# Nanobody design against an orphan protein from Moritella

A phenylalanine on a helix is the landmark of this site, with an arginine and a glutamate on the preceding turns. The target is an orphan protein from Moritella, possibly just one domain of it, and the binder is a 125-residue nanobody. All structures and binding effects here are computed, and none has been tested experimentally.

Target sequence: MLAVEFEILVKDGLALVSRVKQEIRFIRSCNYTQASLDILHTASFNLDSVEDLLNYANELALKNNDVAGEKVLIASHAIKKVQSMLSRQFDAELDCESQPWFENVAANIGICA

Starting nanobody: QVQLVESGGGSVQAGGSLRLSCAASGSSVLNYGMGWFRQAPGKEREGVAALGTLTGVRYYADSVKGRFTVSLDNAKNTVYLQMNSLKPEDTALYYCAAAKDIADLISNPEKVNYWGQGTQVTVSA

The two are predicted to dock like this:
């Protein structure tokens, strides 16, 4: 994978995280129960960690470090877990695995094979 | 450039059901929050339902809660509005909308990124 293609993959992952956080902010404003708000707080905290991990993956890739792809794979798994947790809590029936970014990670980093 | 095309409108008696469809092209619906607005003659356009396509969160206006359901079929790149127990008050032109911020699908139509052309729903007593 070319370095510029990896940087775009990371940027797109960060954009996905940002969009999930935006939806979490909206859900929070809908006056859900305290238990629901605690789950939203946990989700938001985990996504902050994912952002850090994606930025770190890009730093590793700039140094030609072999583990940069692994960090992206870990980030992708973490985002899927957050989406699954929220889907379960809020009775959502969205196929979160169909997000184009996850398909791009699988195609270029080799996840799920 | 996203294009949204609504279908499924029509005339129905009170208590009936309709399902509206919004087929998107030019981008995946998963790249936006998706929702429905409606506008009755002489009224302002109002948000009816919204779907956060990343988390699956759904919003409904109080006037339709429990009767309307928004959903997504990613394989068809299409968003639906299932409208049950229809009332004459639901008579309006219904618009599909896409916005980067799901909150704008509720109360900020001027910030919506893309609109469909609308499909008419008429509910007779």
């Amino acid at each position: 994978m070319l370095a510029v293609e990896f940087e775009i993959l990371v940027k797109d992952g960060l954009a996905l995280v940002s969009r999930v956080k935006q939806e979490i902010r909206f859900i929070r404003s809908c006056n859900y129960t305290q238990a629901s708000l605690d789950i939203l707080h946990t989700a938001s905290f985990n996504l902050d960690s994912v952002e850090d991990l994606l930025n770190y993956a890009n730093e590793l890739a700039l140094k030609n470090n072999d583990v940069a792809g692994e960090k992206v794979l870990i980030a992708s798994h973490a985002i899927k877990k957050v989406q699954s947790m929220l889907s379960r809590q809020f009775d959502a029936e969205l196929d979160c695995e169909s997000q184009p970014w996850f398909e791009n990670v699988a195609a270029n980093i080799g996840i799920c094979a | 450039q996203v294009q949204l095309v609504e279908s499924g409108g029509g005339s129905v008696q009170a208590g009936g059901s309709l399902r509206l469809s919004c087929a998107a092209s030019g981008s995946s619906v998963l790249n936006y929050g998706m929702g429905w607005f409606r506008q009755a003659p002489g009224k302002e356009r109002e948000g009816v339902a919204a779907l956060g396509t990343l988390t699956g969160v759904r919003y409904y206006a109080d006037s339709v809660k429990g009767r309307f359901t928004v959903s997504l079929d990613n394989a068809k790149n299409t968003v639906y509005l299932q409208m049950n127990s229809l009332k004459p008050e639901d008579t309006a032109l219904y618009y599909c909308a896409a916005a980067k911020d799901i909150a704008d699908l509720i109360s900020n139509p001027e910030k919506v990124n893309y609109w469909g052309q609308g499909t008419q729903v008429t509910v007779s007593a």

Numbering runs sequentially along each chain, without an antibody numbering scheme. In the starting model, the target's F26 lies against binder V57 and Y59 from CDR2 and I102 and I106 from CDR3. Target E23 hydrogen-bonds with binder residues 53 to 55, while target R19 meets the CDR1 backbone. Each step changes the baseline, meaning the best design so far, and is compared with it.

## Step 1: L54R/R58E

Relative to the baseline, L54R/R58E seems to strongly disfavor complex formation. Binder L54, in CDR2, rests against target L16, R19, V20, E23 and Q99, whereas binder R58 only grazes target D91 and A92. The variant cannot be placed reliably on the target. An arginine at 54 would bring positive charge into a partly hydrophobic patch beside R19, and a glutamate at 58 would approach the acidic D91. Either could be responsible.

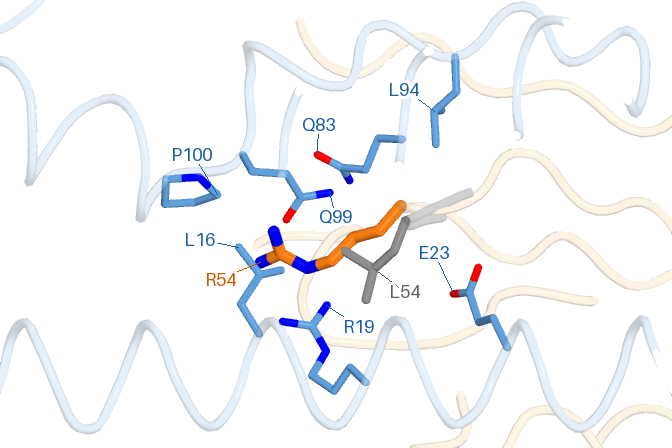
L54R laid onto the earlier design's pose near target L16, R19 and E23, with the old side chain gray, the new one orange and target residues blue. The close-ups each come from a single predicted structure, whose polar contacts are dashed; the discussion ignores those that don't recur across predictions.

## Step 2: T55L/Y59I

Incorporating T55L/Y59I is predicted to reduce affinity. In CDR2, T55 hydrogen-bonds to target E23 through both side chain and backbone and touches target L86, while Y59 leans on target F26. With the changes, the binding geometry becomes uncertain. Leucine has no hydroxyl for E23 and isoleucine no ring for F26, but the pair does not separate these losses.

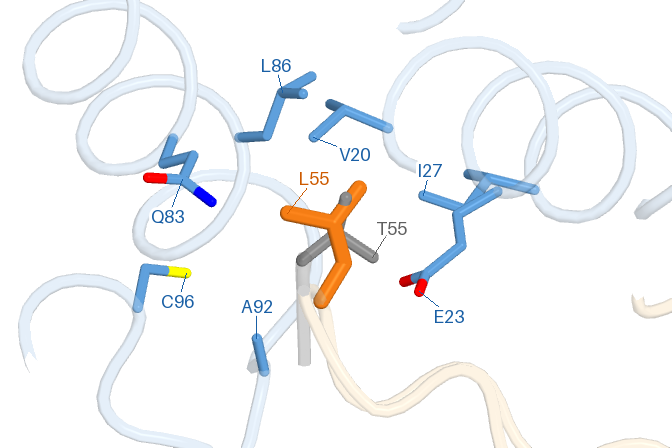
T55L with target V20, E23, I27 and L86.

## Step 3: T55V

Once T55V is made, the modeled interaction is undermined, and no dependable pose emerges. Valine keeps almost the shape of threonine but replaces its hydroxyl with a methyl. Together with the leucine variant, this suggests that position 55 needs its hydrogen bond to target E23, and that nonpolar contact with L86 is not enough.

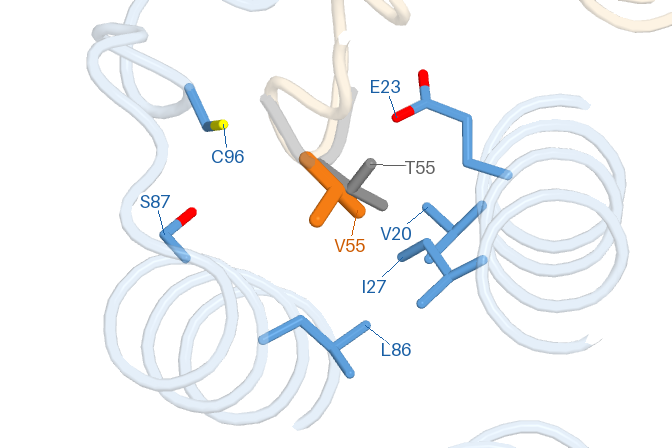
T55V with target E23, I27, L86 and S87.

## Step 4: G52F/L54H

On the matter of G52F/L54H, predicted binding suffers. G52, in CDR2, lies just within reach of target E23 and L94, and the variant has no well-defined placement. A phenyl ring may not fit where there was no side chain, and histidine is a more polar partner for target L16 and V20 than leucine. Both explanations remain open.

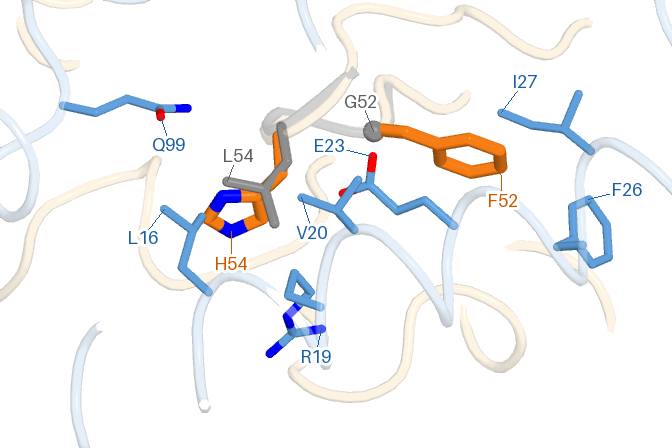
G52F/L54H with target L16, R19, V20, E23 and F26.

## Step 5: Y32D/R58Y

The short version for Y32D/R58Y: likely worse binding. Binder Y32, in CDR1, only brushes target R19, and R58 is similarly marginal at the target's D91 and A92. The variant gives no trustworthy complex, which such faint contacts do not explain. An aspartate near R19 looks attractive on paper, but no benefit shows in this pairing.

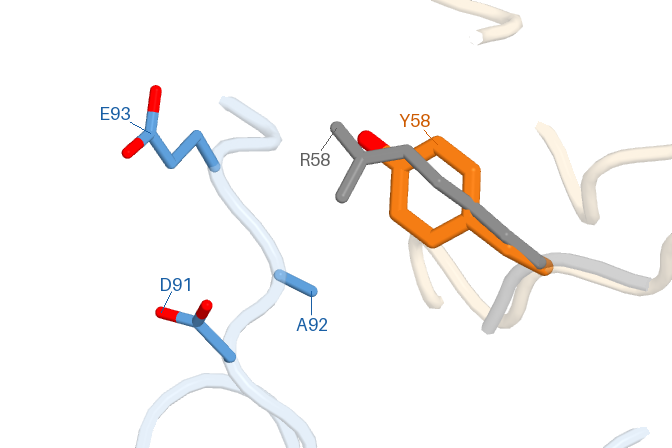
R58Y laid onto the earlier design's pose beside target D91, A92 and E93.

## Step 6: L30Y

Relative to the baseline, L30Y seems to favor complex formation. This CDR1 position keeps its backbone hydrogen bond to target R19 and its packing against S98 and Q99, and the tyrosine adds a hydrogen bond to the backbone of target D95. Binder S28 also settles against target P100, while L54 loses touch with Q99. A flat ring with a polar tip plausibly suits this fairly polar surface. L30Y joins the baseline.

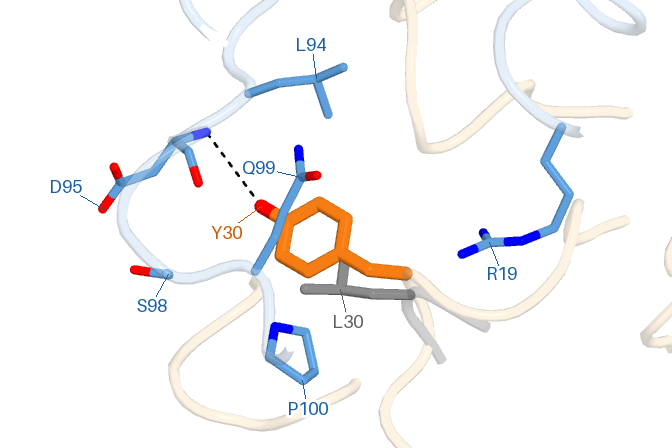
L30Y with target R19, D95, S98, Q99 and P100.

## Step 7: G52E

Incorporating G52E is expected to reduce affinity sharply. The glycine's light contact with target E23 and L94 gives way to an unresolved binding mode. Glutamate would add both bulk and a negative charge beside E23, so crowding and repulsion are both plausible causes.

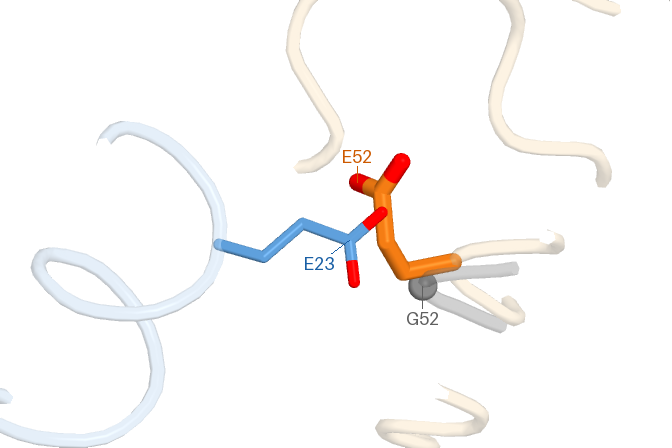
G52E laid onto the earlier design's pose beside target E23.

## Step 8: T53D/D101N

Once T53D/D101N is made, the predicted interaction is severely undermined. T53, in CDR2, makes a backbone hydrogen bond to target E23, and D101, in CDR3, rests on target Q22. The variant finds no convincing pose. Aspartate at 53 could repel E23, although removing the charge at 101 may also contribute.

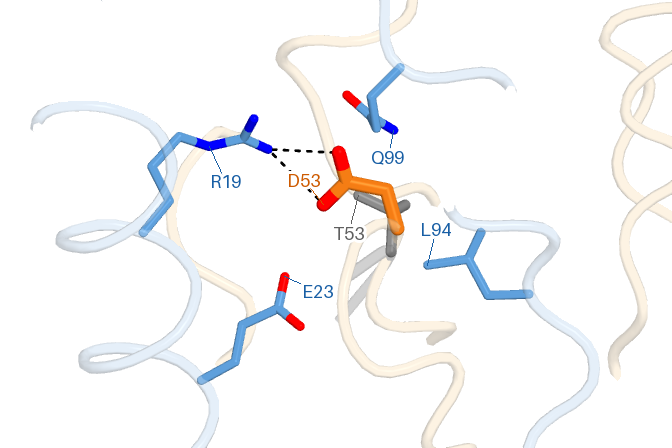
T53D with target R19, E23, L94 and Q99.

## Step 9: G52H/Y59V

On the matter of G52H/Y59V, computed binding suffers badly, and the nanobody's position is again uncertain. Histidine puts a ring in the space near target E23, while valine removes one from beside target F26. The result fits a need for little bulk at 52, though the loss of Y59 could also account for it.

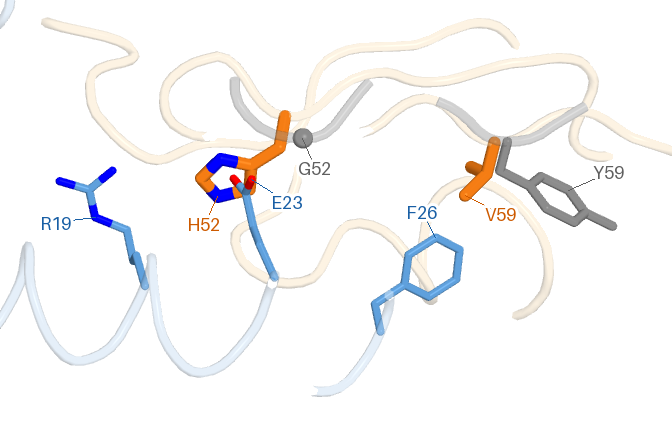
G52H/Y59V laid onto the earlier design's pose near target R19, E23 and F26.

## Step 10: L54E/D101M

The short version for L54E/D101M: likely much worse binding. No reliable complex remains to inspect. Glutamate at 54 might pair with target R19, but it would also sit against hydrophobic L16 and V20 and near acidic E23. Methionine meanwhile replaces the polar partner of target Q22, so the cost cannot be assigned to one change.

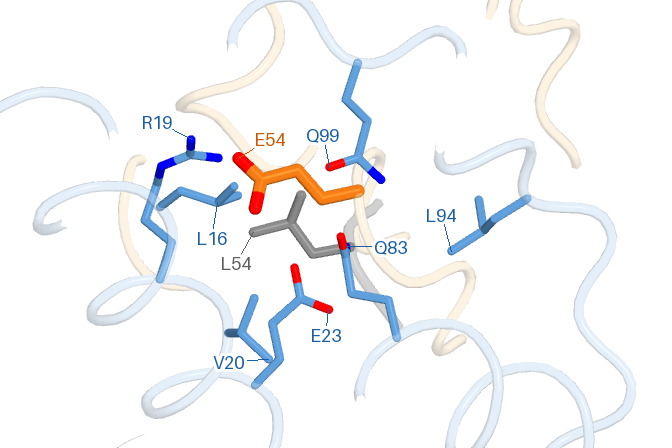
L54E with target L16, R19, V20 and E23.

## Step 11: Y30G/G52A

Relative to the baseline, Y30G/G52A seems to disfavor complex formation by a wide margin. Glycine at 30 keeps the backbone bond to target R19 but gives up D95, S98 and Q99, and binder S28 leaves P100. The new A52 presses against target E23, binder V57 trades target F26 for F90, and L54 regains Q99. Losing the tyrosine is a likely cost, though even a methyl at 52 may disturb the fit.

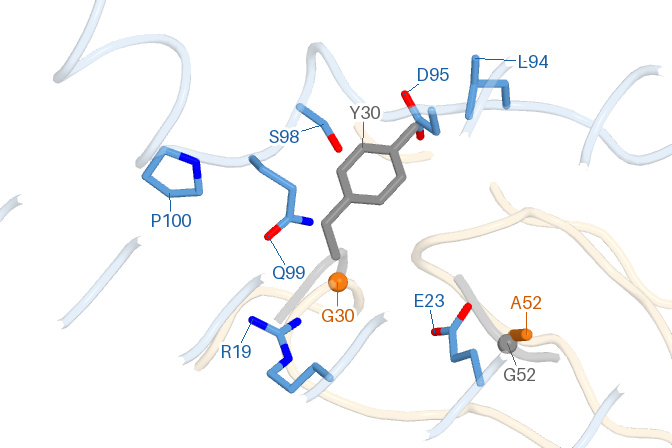
Y30G/G52A with target R19, E23, D95, S98 and Q99.

## Step 12: T53W

Incorporating T53W is predicted to cut affinity substantially, and the variant has no credible placement. Threonine's bond to target E23 comes from its backbone, which tryptophan could in principle supply too. The large indole probably distorts or crowds the loop that presents that backbone.

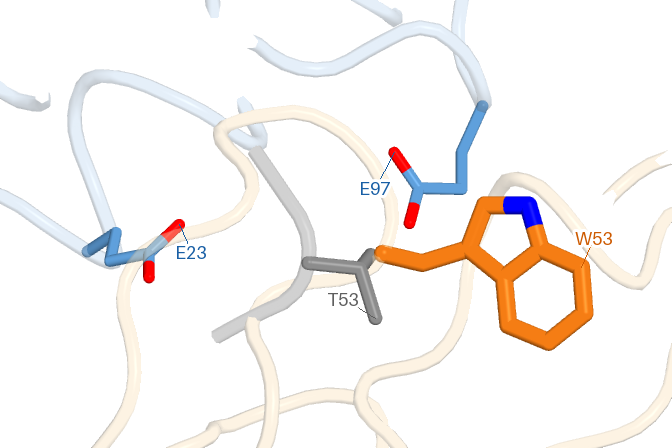
T53W with target E23 and E97.

## Step 13: S28R

Once S28R is made, the modeled interaction is greatly weakened. Serine at this CDR1 position sits against target P100, whereas arginine finds no lasting partner. Elsewhere, binder V57 loses target F26, and binder R58 gains a hydrogen bond to the backbone of target D91. A long, charged side chain may suit this edge poorly, but these shifts do not fully explain so large an effect.

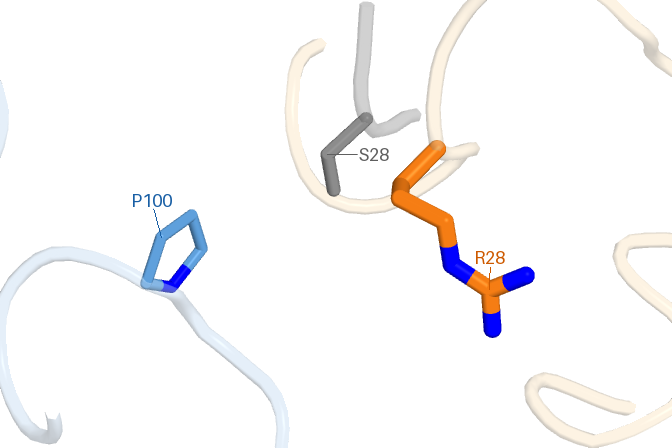
S28R beside target P100.

## Step 14: T53S/L54F

On the matter of T53S/L54F, predicted binding suffers heavily. S53 retains the backbone bond to target E23, and F54 retains those to E23 and Q83. The ring still touches target L16 and V20 and reaches I79, Q83 and Q99, but no longer lies against R19 or E23. Framework L72 of the binder also meets target L94. The broader contact does not pay off, perhaps because the ring sits differently or because threonine's methyl helps shape the loop.

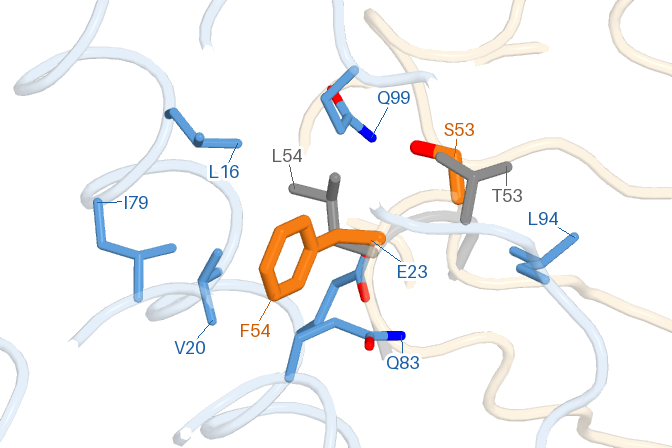
T53S/L54F with target L16, V20, E23, I79 and Q83.

## Step 15: G33D

The short version for G33D: likely much better binding. Glycine at this CDR1 position has no consistent target contact, while aspartate forms a salt bridge with target R19. The binder's Y32 backbone and T53 side chain also gain hydrogen bonds to R19, and V57 reaches target F90. D33 lies against the like-charged target E23, but the network around R19 apparently outweighs that penalty. G33D is carried forward alongside L30Y.

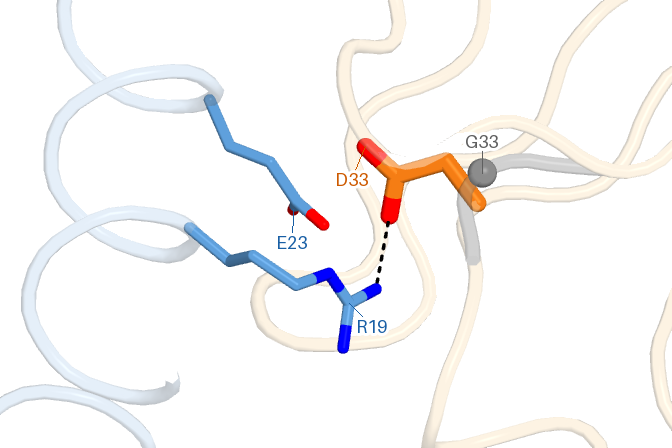
G33D with target R19 and E23.

## Step 16: I106F/S107Y

Relative to the baseline, I106F/S107Y seems to favor complex formation. In CDR3, F106 takes over isoleucine's contact with target F26, and Y107 reaches the same ring from a previously unengaged position. Aromatic packing is a reasonable explanation, though neither change is tested alone.

The rest of the interface adjusts. Binder Y30 gains target P100 but loses its bond to D95, and L54 gains packing and a backbone bond with target Q99. Target E23 loses its packing with D33 and its bond to the T53 backbone. Both changes enter the baseline.

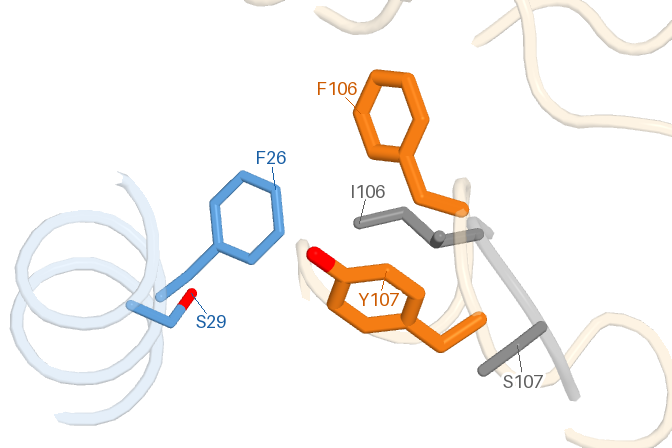
I106F/S107Y with target F26 and S29.

## Step 17: Y30L

Incorporating Y30L is expected to lower affinity markedly. The restored leucine keeps the backbone bond to target R19 and contact with S98, but loses Q99 and P100. Binder L54 also loses its backbone bond to Q99. Since the D95 bond is already absent from the baseline, the tyrosine's value here probably lies in the surface its ring covers.

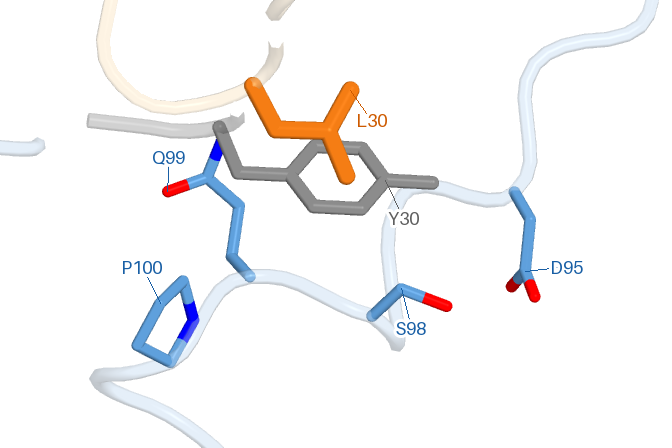
Y30L with target D95, S98, Q99 and P100.

## Step 18: R58T

Once R58T is made, the predicted interaction is essentially preserved. Arginine only skims target D91, and threonine makes no persistent contact. Binder S28 slips off target P100 without evident cost, which suggests that neither contact is essential. The baseline keeps R58.

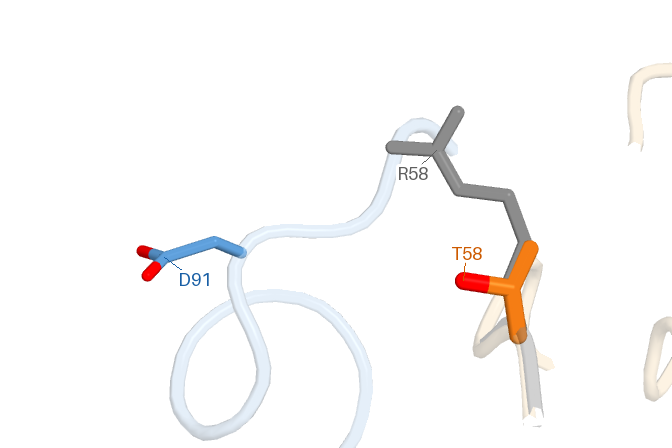
R58T beside target D91.

## Step 19: T53I

On the matter of T53I, modeled binding suffers greatly. Threonine now hydrogen-bonds to target R19, while isoleucine merely brushes R19 and Q99. The Y32 backbone bond to R19 also disappears, along with the packing of binder L54 against Q99 and S28 against P100. The hydroxyl appears to support the network around R19, and the added bulk may disrupt it further.

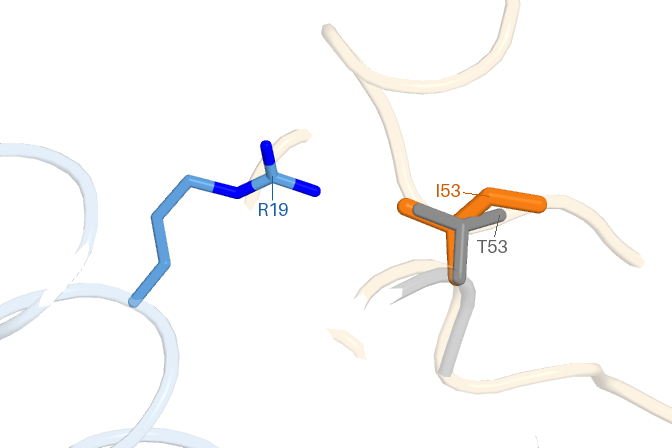
T53I beside target R19.

## The final design

The best design is the one from step 16, carrying L30Y/G33D/I106F/S107Y. It is predicted to bind far better than the start, with a confidently modeled interface.

Final nanobody: QVQLVESGGGSVQAGGSLRLSCAASGSSVYNYDMGWFRQAPGKEREGVAALGTLTGVRYYADSVKGRFTVSLDNAKNTVYLQMNSLKPEDTALYYCAAAKDIADLFYNPEKVNYWGQGTQVTVSA

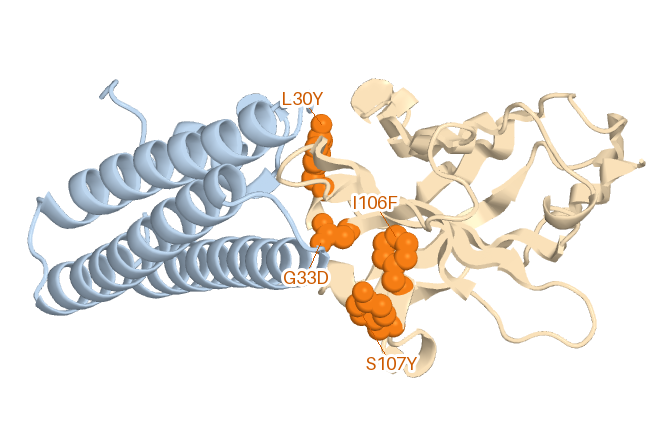
The whole final complex, with the target pale blue, the binder pale orange and side chains that differ from the start shown as orange spheres.

## What this target wants from a binder

The predictions favor surrounding target R19 with polar partners: an aspartate at binder position 33, a threonine at 53 and the backbone of residues 30 to 32. Target E23 is best served by hydroxyls, supplied in the final model by T55 and Y59. Target F26 favors nonpolar and aromatic company, with F106 and Y107 joining Y59, I102 and A103. A tyrosine at 30 covers target S98 to P100.

Leucine at 54 against target L16 and V20, glycine at 52, Y59 and D101 all look worth keeping, although much of that evidence comes from paired changes. Position 58 tolerates threonine and appears peripheral.

The models argue against bulk at 52 or 53, nonpolar replacements for T53 or T55, a smaller residue at 30 and arginine at 28. Acidic residues need careful placement: those tried at 52 to 54, near target E23, all occur in variants predicted to bind much worse, while the one at 33 forms a salt bridge with R19 and brings the largest predicted gain.